The binder covers a mostly helical surface of a JAB domain-containing protein from Sphingobium, where tryptophans, leucines and methionines lie among charged side chains, many of them arginines.

Target sequence: MVAGMRNPASLQLLVLDDEWRPLHRLHADHDWRRTMDALLRWDSRWLAIEQRRTGGLLPHWADIRLTRVLSKRLRPMEIGLADHVIHSGQGRFSFREAGLL

Starting minibinder, 77 residues: MRLRDMSDEELDALIAQGDRDMDRYVHYSKIMERLMREYPANSEKFLMIDMDEFYEEFDPEEPTDEEIVEFFLEKVQ

All structures and effects on binding here are computed rather than measured, so they may be mistaken. Each variant is made from the running best and compared with it, and its changes carry forward only where stated.

## Variant 1

Problem: What do D21V in the binder's first helix and M48K in its second do?

Solution: Predicted binding is stronger, and both changes join the running best. V21 gives up a salt bridge to target R73 but still rests against target V69, while residue 48 makes no lasting contact either way. Valine may suit this partly nonpolar spot, though neither change is tested alone.

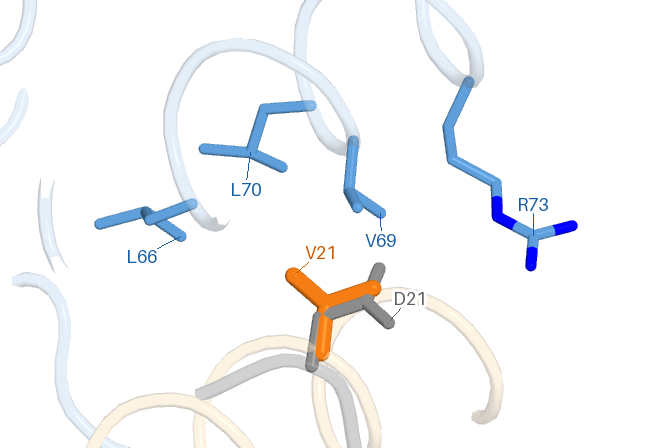
D21V beside target V69, L70 and R73, with the old side chain gray, the new one orange and target residues blue. Throughout, dashed lines are the polar contacts of just the one model drawn; the discussion ignores those that don't recur across predictions.

## Variant 2

Problem: How does the design fare with Y25A in helix 1 and L47G in helix 2?

Solution: The pair is predicted to weaken binding greatly. Y25 packs against target L11, A62, D63 and L66 and hydrogen-bonds to Q51 and D63; alanine reaches only L66. G47 also loses most of leucine's contact with target H60.

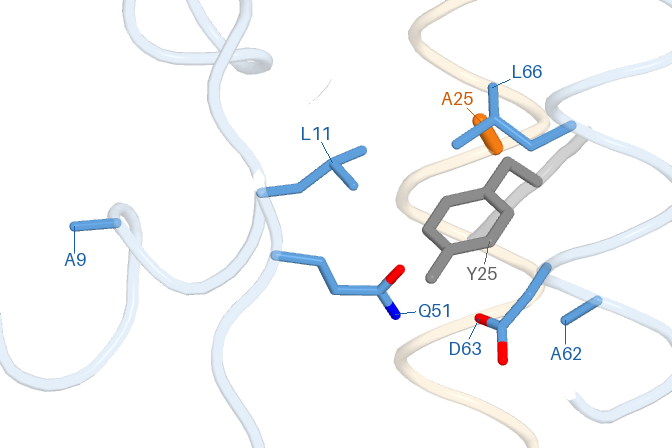
Y25A among target L11, Q51, A62, D63 and L66.

## Variant 3

Problem: What happens when R2D reverses a charge in the binder's opening loop?

Solution: Predicted binding is much weaker. The salt bridge to target D43 and the packing against target E78 both go, and aspartate is probably repelled by these two acids.

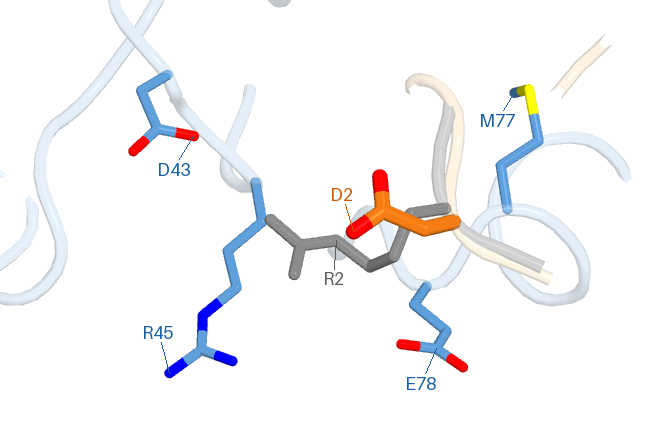
R2D near target D43, R45, M77 and E78.

## Variant 4

Problem: Does M1K, at the binder's N-terminus, matter?

Solution: Predicted binding is essentially unchanged. Either residue hydrogen-bonds to target P76 and E78 through its backbone, which likely explains why the side chain can be swapped.

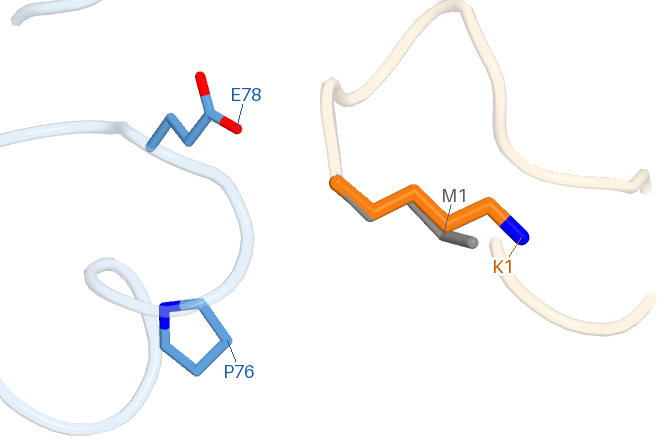
M1K beside target P76 and E78.

## Variant 5

Problem: What comes of combining M1P with I15L in helix 1?

Solution: Together they are predicted to destabilize the complex severely. P1 loses the backbone hydrogen bonds to target P76 and E78, whereas L15 keeps isoleucine's contacts with target W32, R33 and M36. Proline's constrained backbone is a plausible cause, but leucine's different shape could contribute.

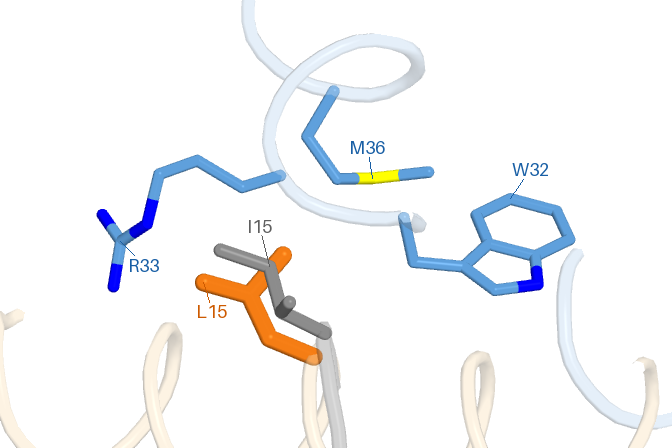
I15L against target W32, R33 and M36.

## Variant 6

Problem: What does Y25A do on its own?

Solution: It is predicted to weaken binding sharply. Again the hydrogen bonds to target Q51 and D63 vanish with most of the ring's packing. Removing this tyrosine is thus costly even with binder L47 intact.

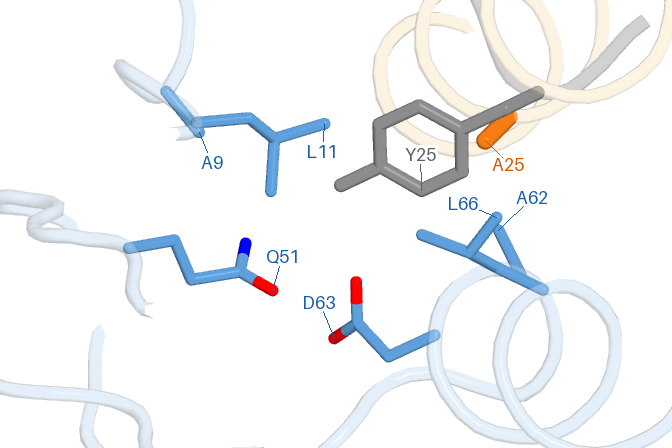
Y25A with target L11, Q51, D63 and L66 around it.

## Variant 7

Problem: How do two acidic changes, L3E and Y25D, affect the complex?

Solution: Predicted binding is far weaker, and the binder cannot be placed reliably, so its new contacts are unknown. L3 normally lies against target M36, L39 and L40. Burying a charge there, and another in place of the tyrosine ring, is probably expensive.

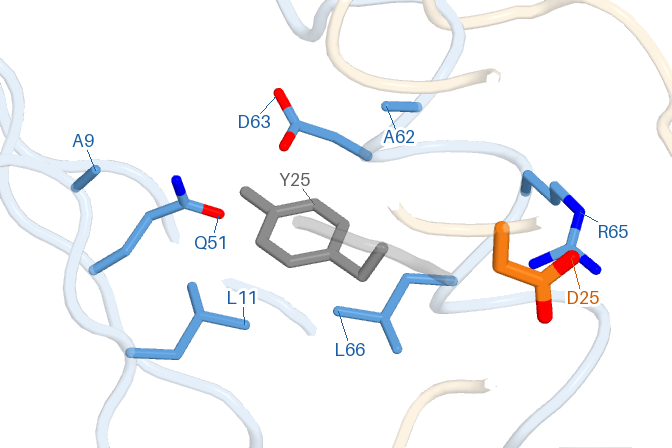
Y25D, with the variant laid onto the earlier pose, near target L11, Q51, D63 and L66.

## Variant 8

Problem: What about a larger aromatic ring, Y25W?

Solution: This change is predicted to weaken binding. Tryptophan retains packing against target L11, A62 and L66 and a hydrogen bond to D63, but loses the one to Q51. That partial mimicry may explain why it costs less than alanine.

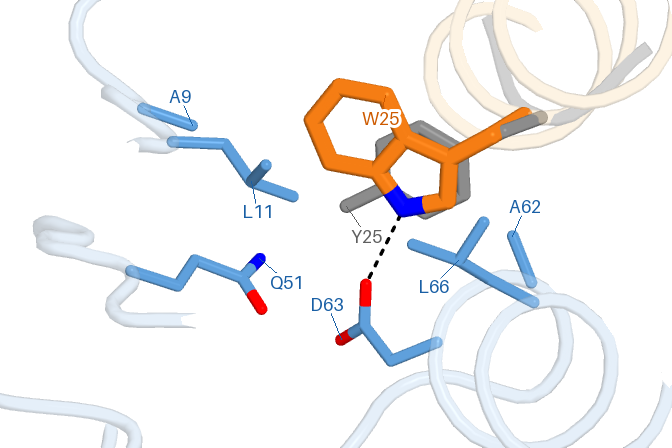
Y25W among target L11, Q51, A62, D63 and L66.

## Variant 9

Problem: What is the effect of R2Q together with I15L?

Solution: Predicted binding is much weaker. Neutral glutamine cannot form the salt bridge to target D43 and only grazes E78. L15 keeps the same partners, so suspicion falls mainly on the lost arginine.

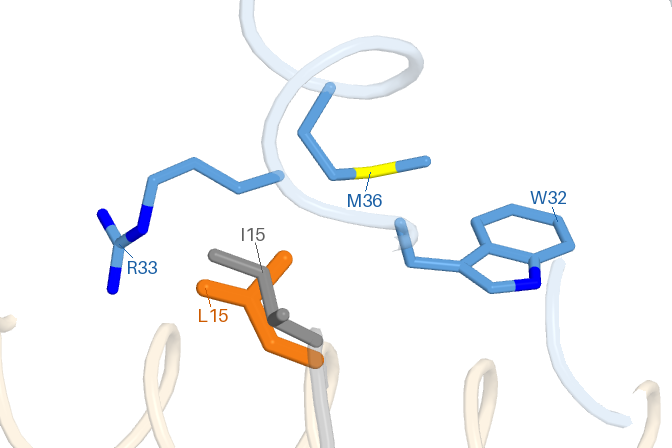
I15L beside target W32, R33 and M36.

## Variant 10

Problem: How does the opening loop respond to M1H and R2Y?

Solution: The pair is predicted to destabilize the complex. H1 trades the backbone bonds to target P76 and E78 for contacts with target L40, D43 and S44. Y2 loses the salt bridge but lies against target M77 and E78, hydrogen-bonding to the latter. These new contacts seem to compensate only partly.

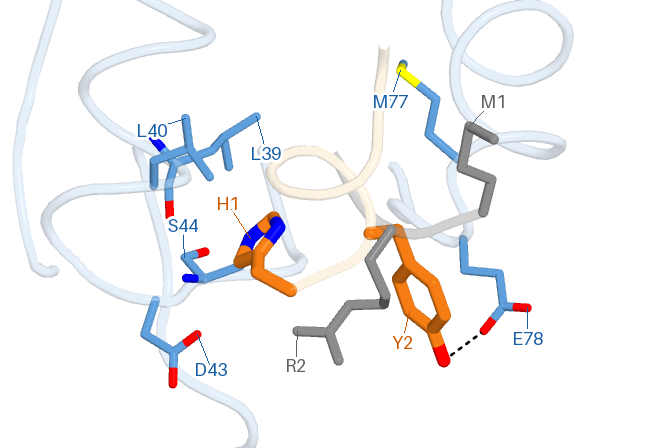
M1H and R2Y, with the old binder laid onto the new pose, near target L40, D43, S44, M77 and E78.

## Variant 11

Problem: What does a small polar residue do in helix 2, with L47S?

Solution: It is predicted to strengthen binding and enters the running best. Serine touches target H60 as leucine does, and elsewhere binder Q17 gains a hydrogen bond to target R73. The local contacts offer no clear explanation.

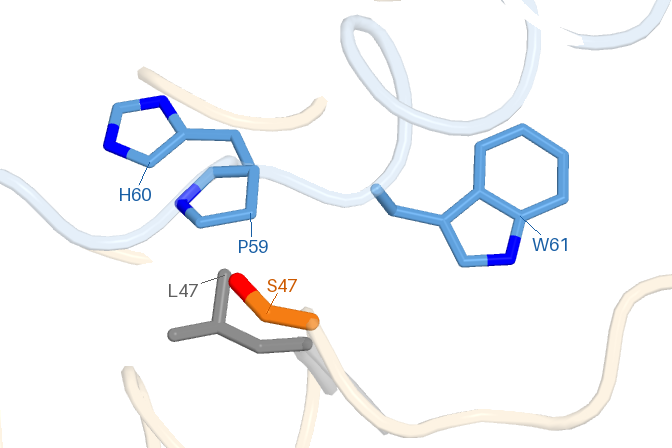
L47S next to target P59, H60 and W61.

## Variant 12

Problem: Does Q17A in helix 1 make a difference?

Solution: Predicted binding stays about the same. The hydrogen bond to target R73 disappears, suggesting that it contributes little.

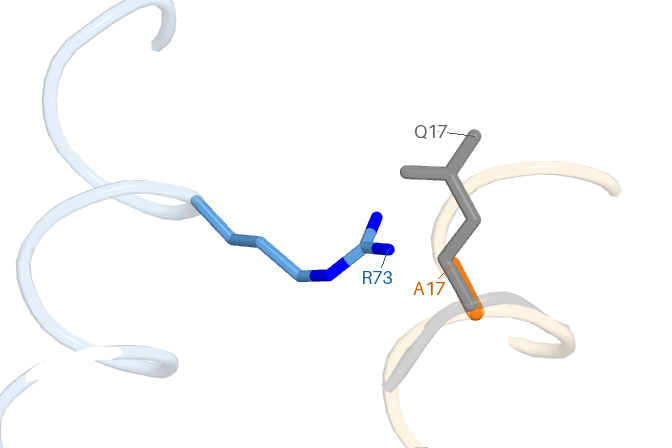
Q17A beside target R73.

## Variant 13

Problem: What follows from Q17K and D23E, both in helix 1?

Solution: There is little change in predicted binding. K17 also gives up the bond to target R73, and neither acid at binder position 23 holds a steady contact.

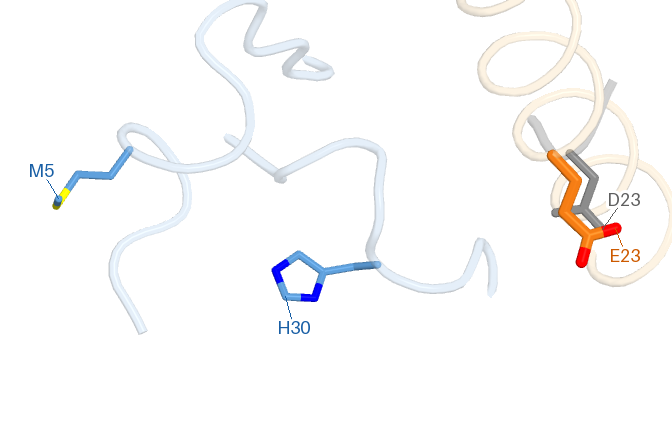
D23E near target M5 and H30.

## Variant 14

Problem: How does R2Q fare alongside S29V in helix 1?

Solution: The combination is predicted to weaken binding greatly. V29 picks up packing against target M5, but Q2 again lacks the salt bridge to target D43. Every variant lacking that bridge has fared worse, which points to the arginine's importance.

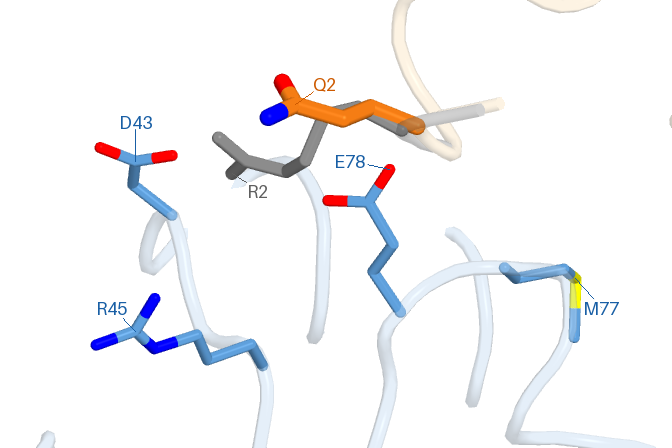
R2Q near target D43, R45, M77 and E78.

## Variant 15

Problem: What if Y25W is paired with I49L, in the loop after helix 2?

Solution: Predicted binding is far weaker. W25 again misses target Q51, and L49 loses the backbone hydrogen bond to target W61. That bond also goes with Y25W alone, so it does not readily explain the larger drop.

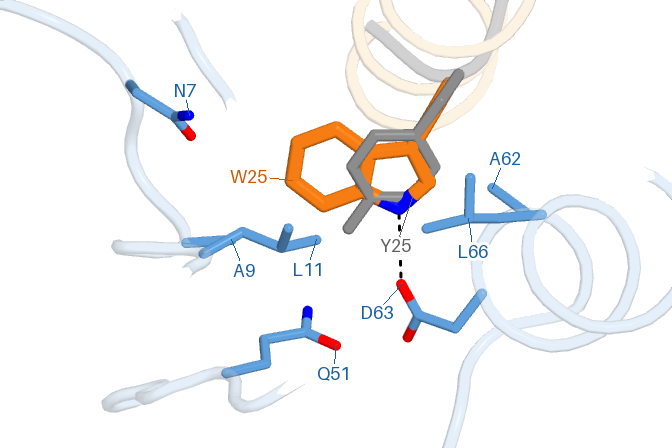
Y25W surrounded by target L11, Q51, A62, D63 and L66.

## Variant 16

Problem: What does A41E do in helix 2?

Solution: Predicted binding holds level. Neither residue engages the target, so the added charge probably just faces solvent.

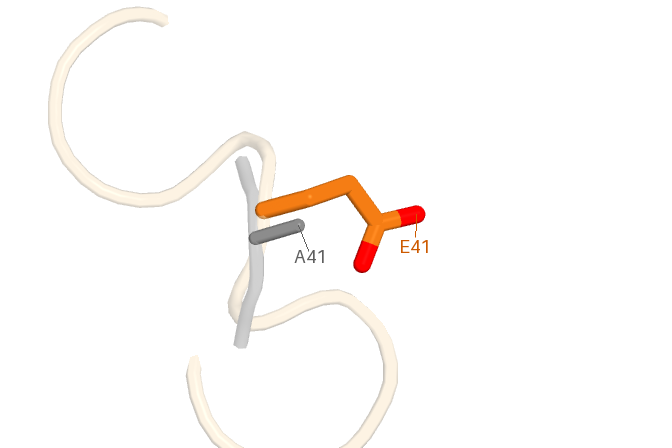
A41E, with no target residue close enough to draw.

## Variant 17

Problem: What results from V26N in helix 1 and M51Q in helix 3?

Solution: The predicted stability of the complex hardly moves. N26 loses valine's packing against target R6 and P8. Binder Q51 keeps methionine's contacts with target W61, I64, R65 and R68 and adds a hydrogen bond to the W61 backbone. The effects may cancel, or both may be small.

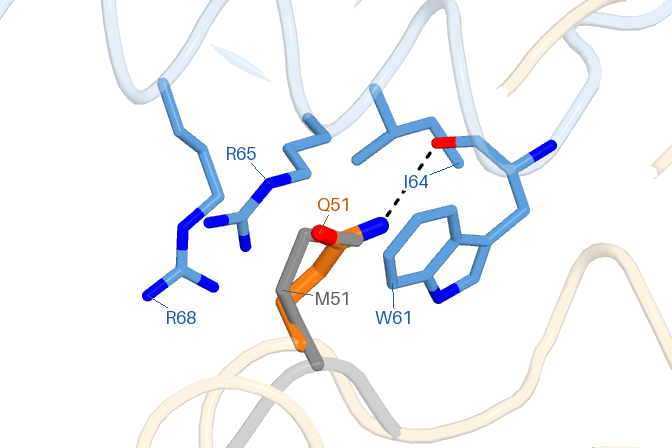
M51Q against target W61, I64, R65 and R68.

## Variant 18

Problem: How does the charge reversal D23R play out?

Solution: It is predicted to destabilize the complex greatly. Neither residue makes a steady target contact, so the cause is uncertain, although binder S47 and I49 lose their contacts with target H60 and W61. Since glutamate is tolerated here, longer-range repulsion from the target's arginines is one possibility.

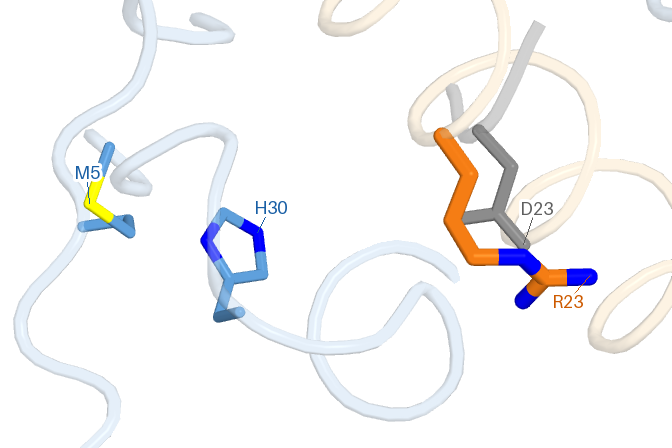
D23R near target M5 and H30.

## Variant 19

Problem: What do M51S and Y55N, both in helix 3, bring?

Solution: They are predicted to stabilize the complex, and both are kept. S51 still touches target W61 and R65, and N55 hydrogen-bonds to R65, which tyrosine only brushes. Binder D52 gains packing against target R68 and a salt bridge to K72. Smaller polar residues may let the helix settle against this basic patch, but neither change can be credited alone.

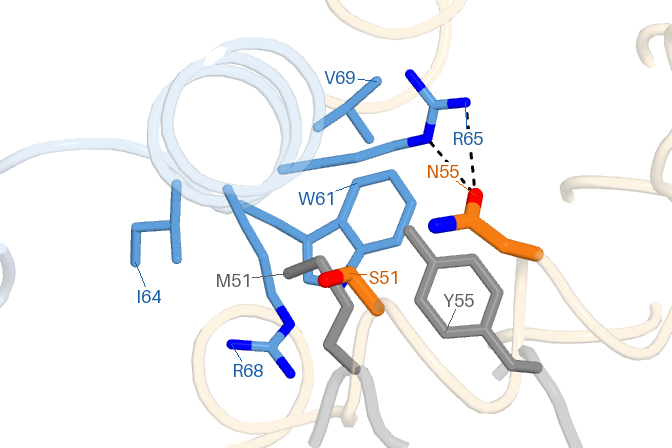
M51S and Y55N beside target W61, I64, R65, R68 and V69.

## What the predictions favor

The best design overall is variant 19, which carries D21V, L47S, M48K, M51S and Y55N. Its predicted binding is much stronger than that of the starting design.

Final sequence: MRLRDMSDEELDALIAQGDRVMDRYVHYSKIMERLMREYPANSEKFSKIDSDEFNEEFDPEEPTDEEIVEFFLEKVQ

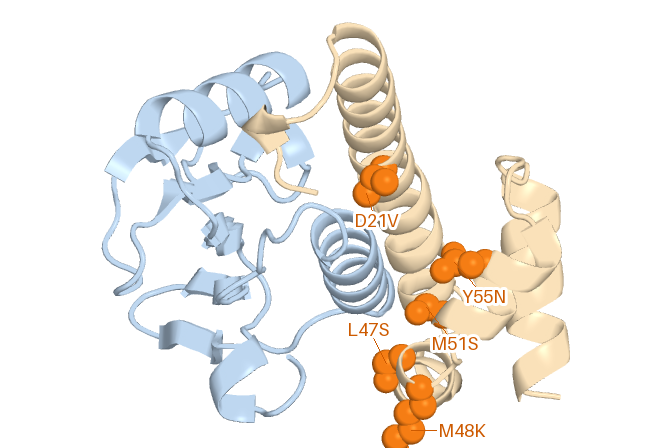
The final complex, with the target pale blue, the binder pale orange and side chains that differ from the start as orange spheres.

The predictions most clearly favor two binder anchors: tyrosine at 25, combining ring packing with hydrogen bonds to target Q51 and D63, and arginine at 2, paired with target D43. Around them, binder L3 and I15 cover the nonpolar surface near target M36, and binder Y28, M32, F54 and F72 gather around target W61, though none of these is tested singly.

The favored design also has a small nonpolar residue at 21 against target V69, serine at 47, and small polar residues at 51 and 55, with binder D52 facing target R68 and K72. Binder positions 17 and 41 tolerate the changes tried, and position 1 accepts lysine, which preserves its backbone bonds. The predictions argue against replacing either anchor, even with a similar residue, and against arginine at 23. Proline at 1, an acid at 3 and leucine at 15 or 49 also warrant caution, although each appears only alongside another change.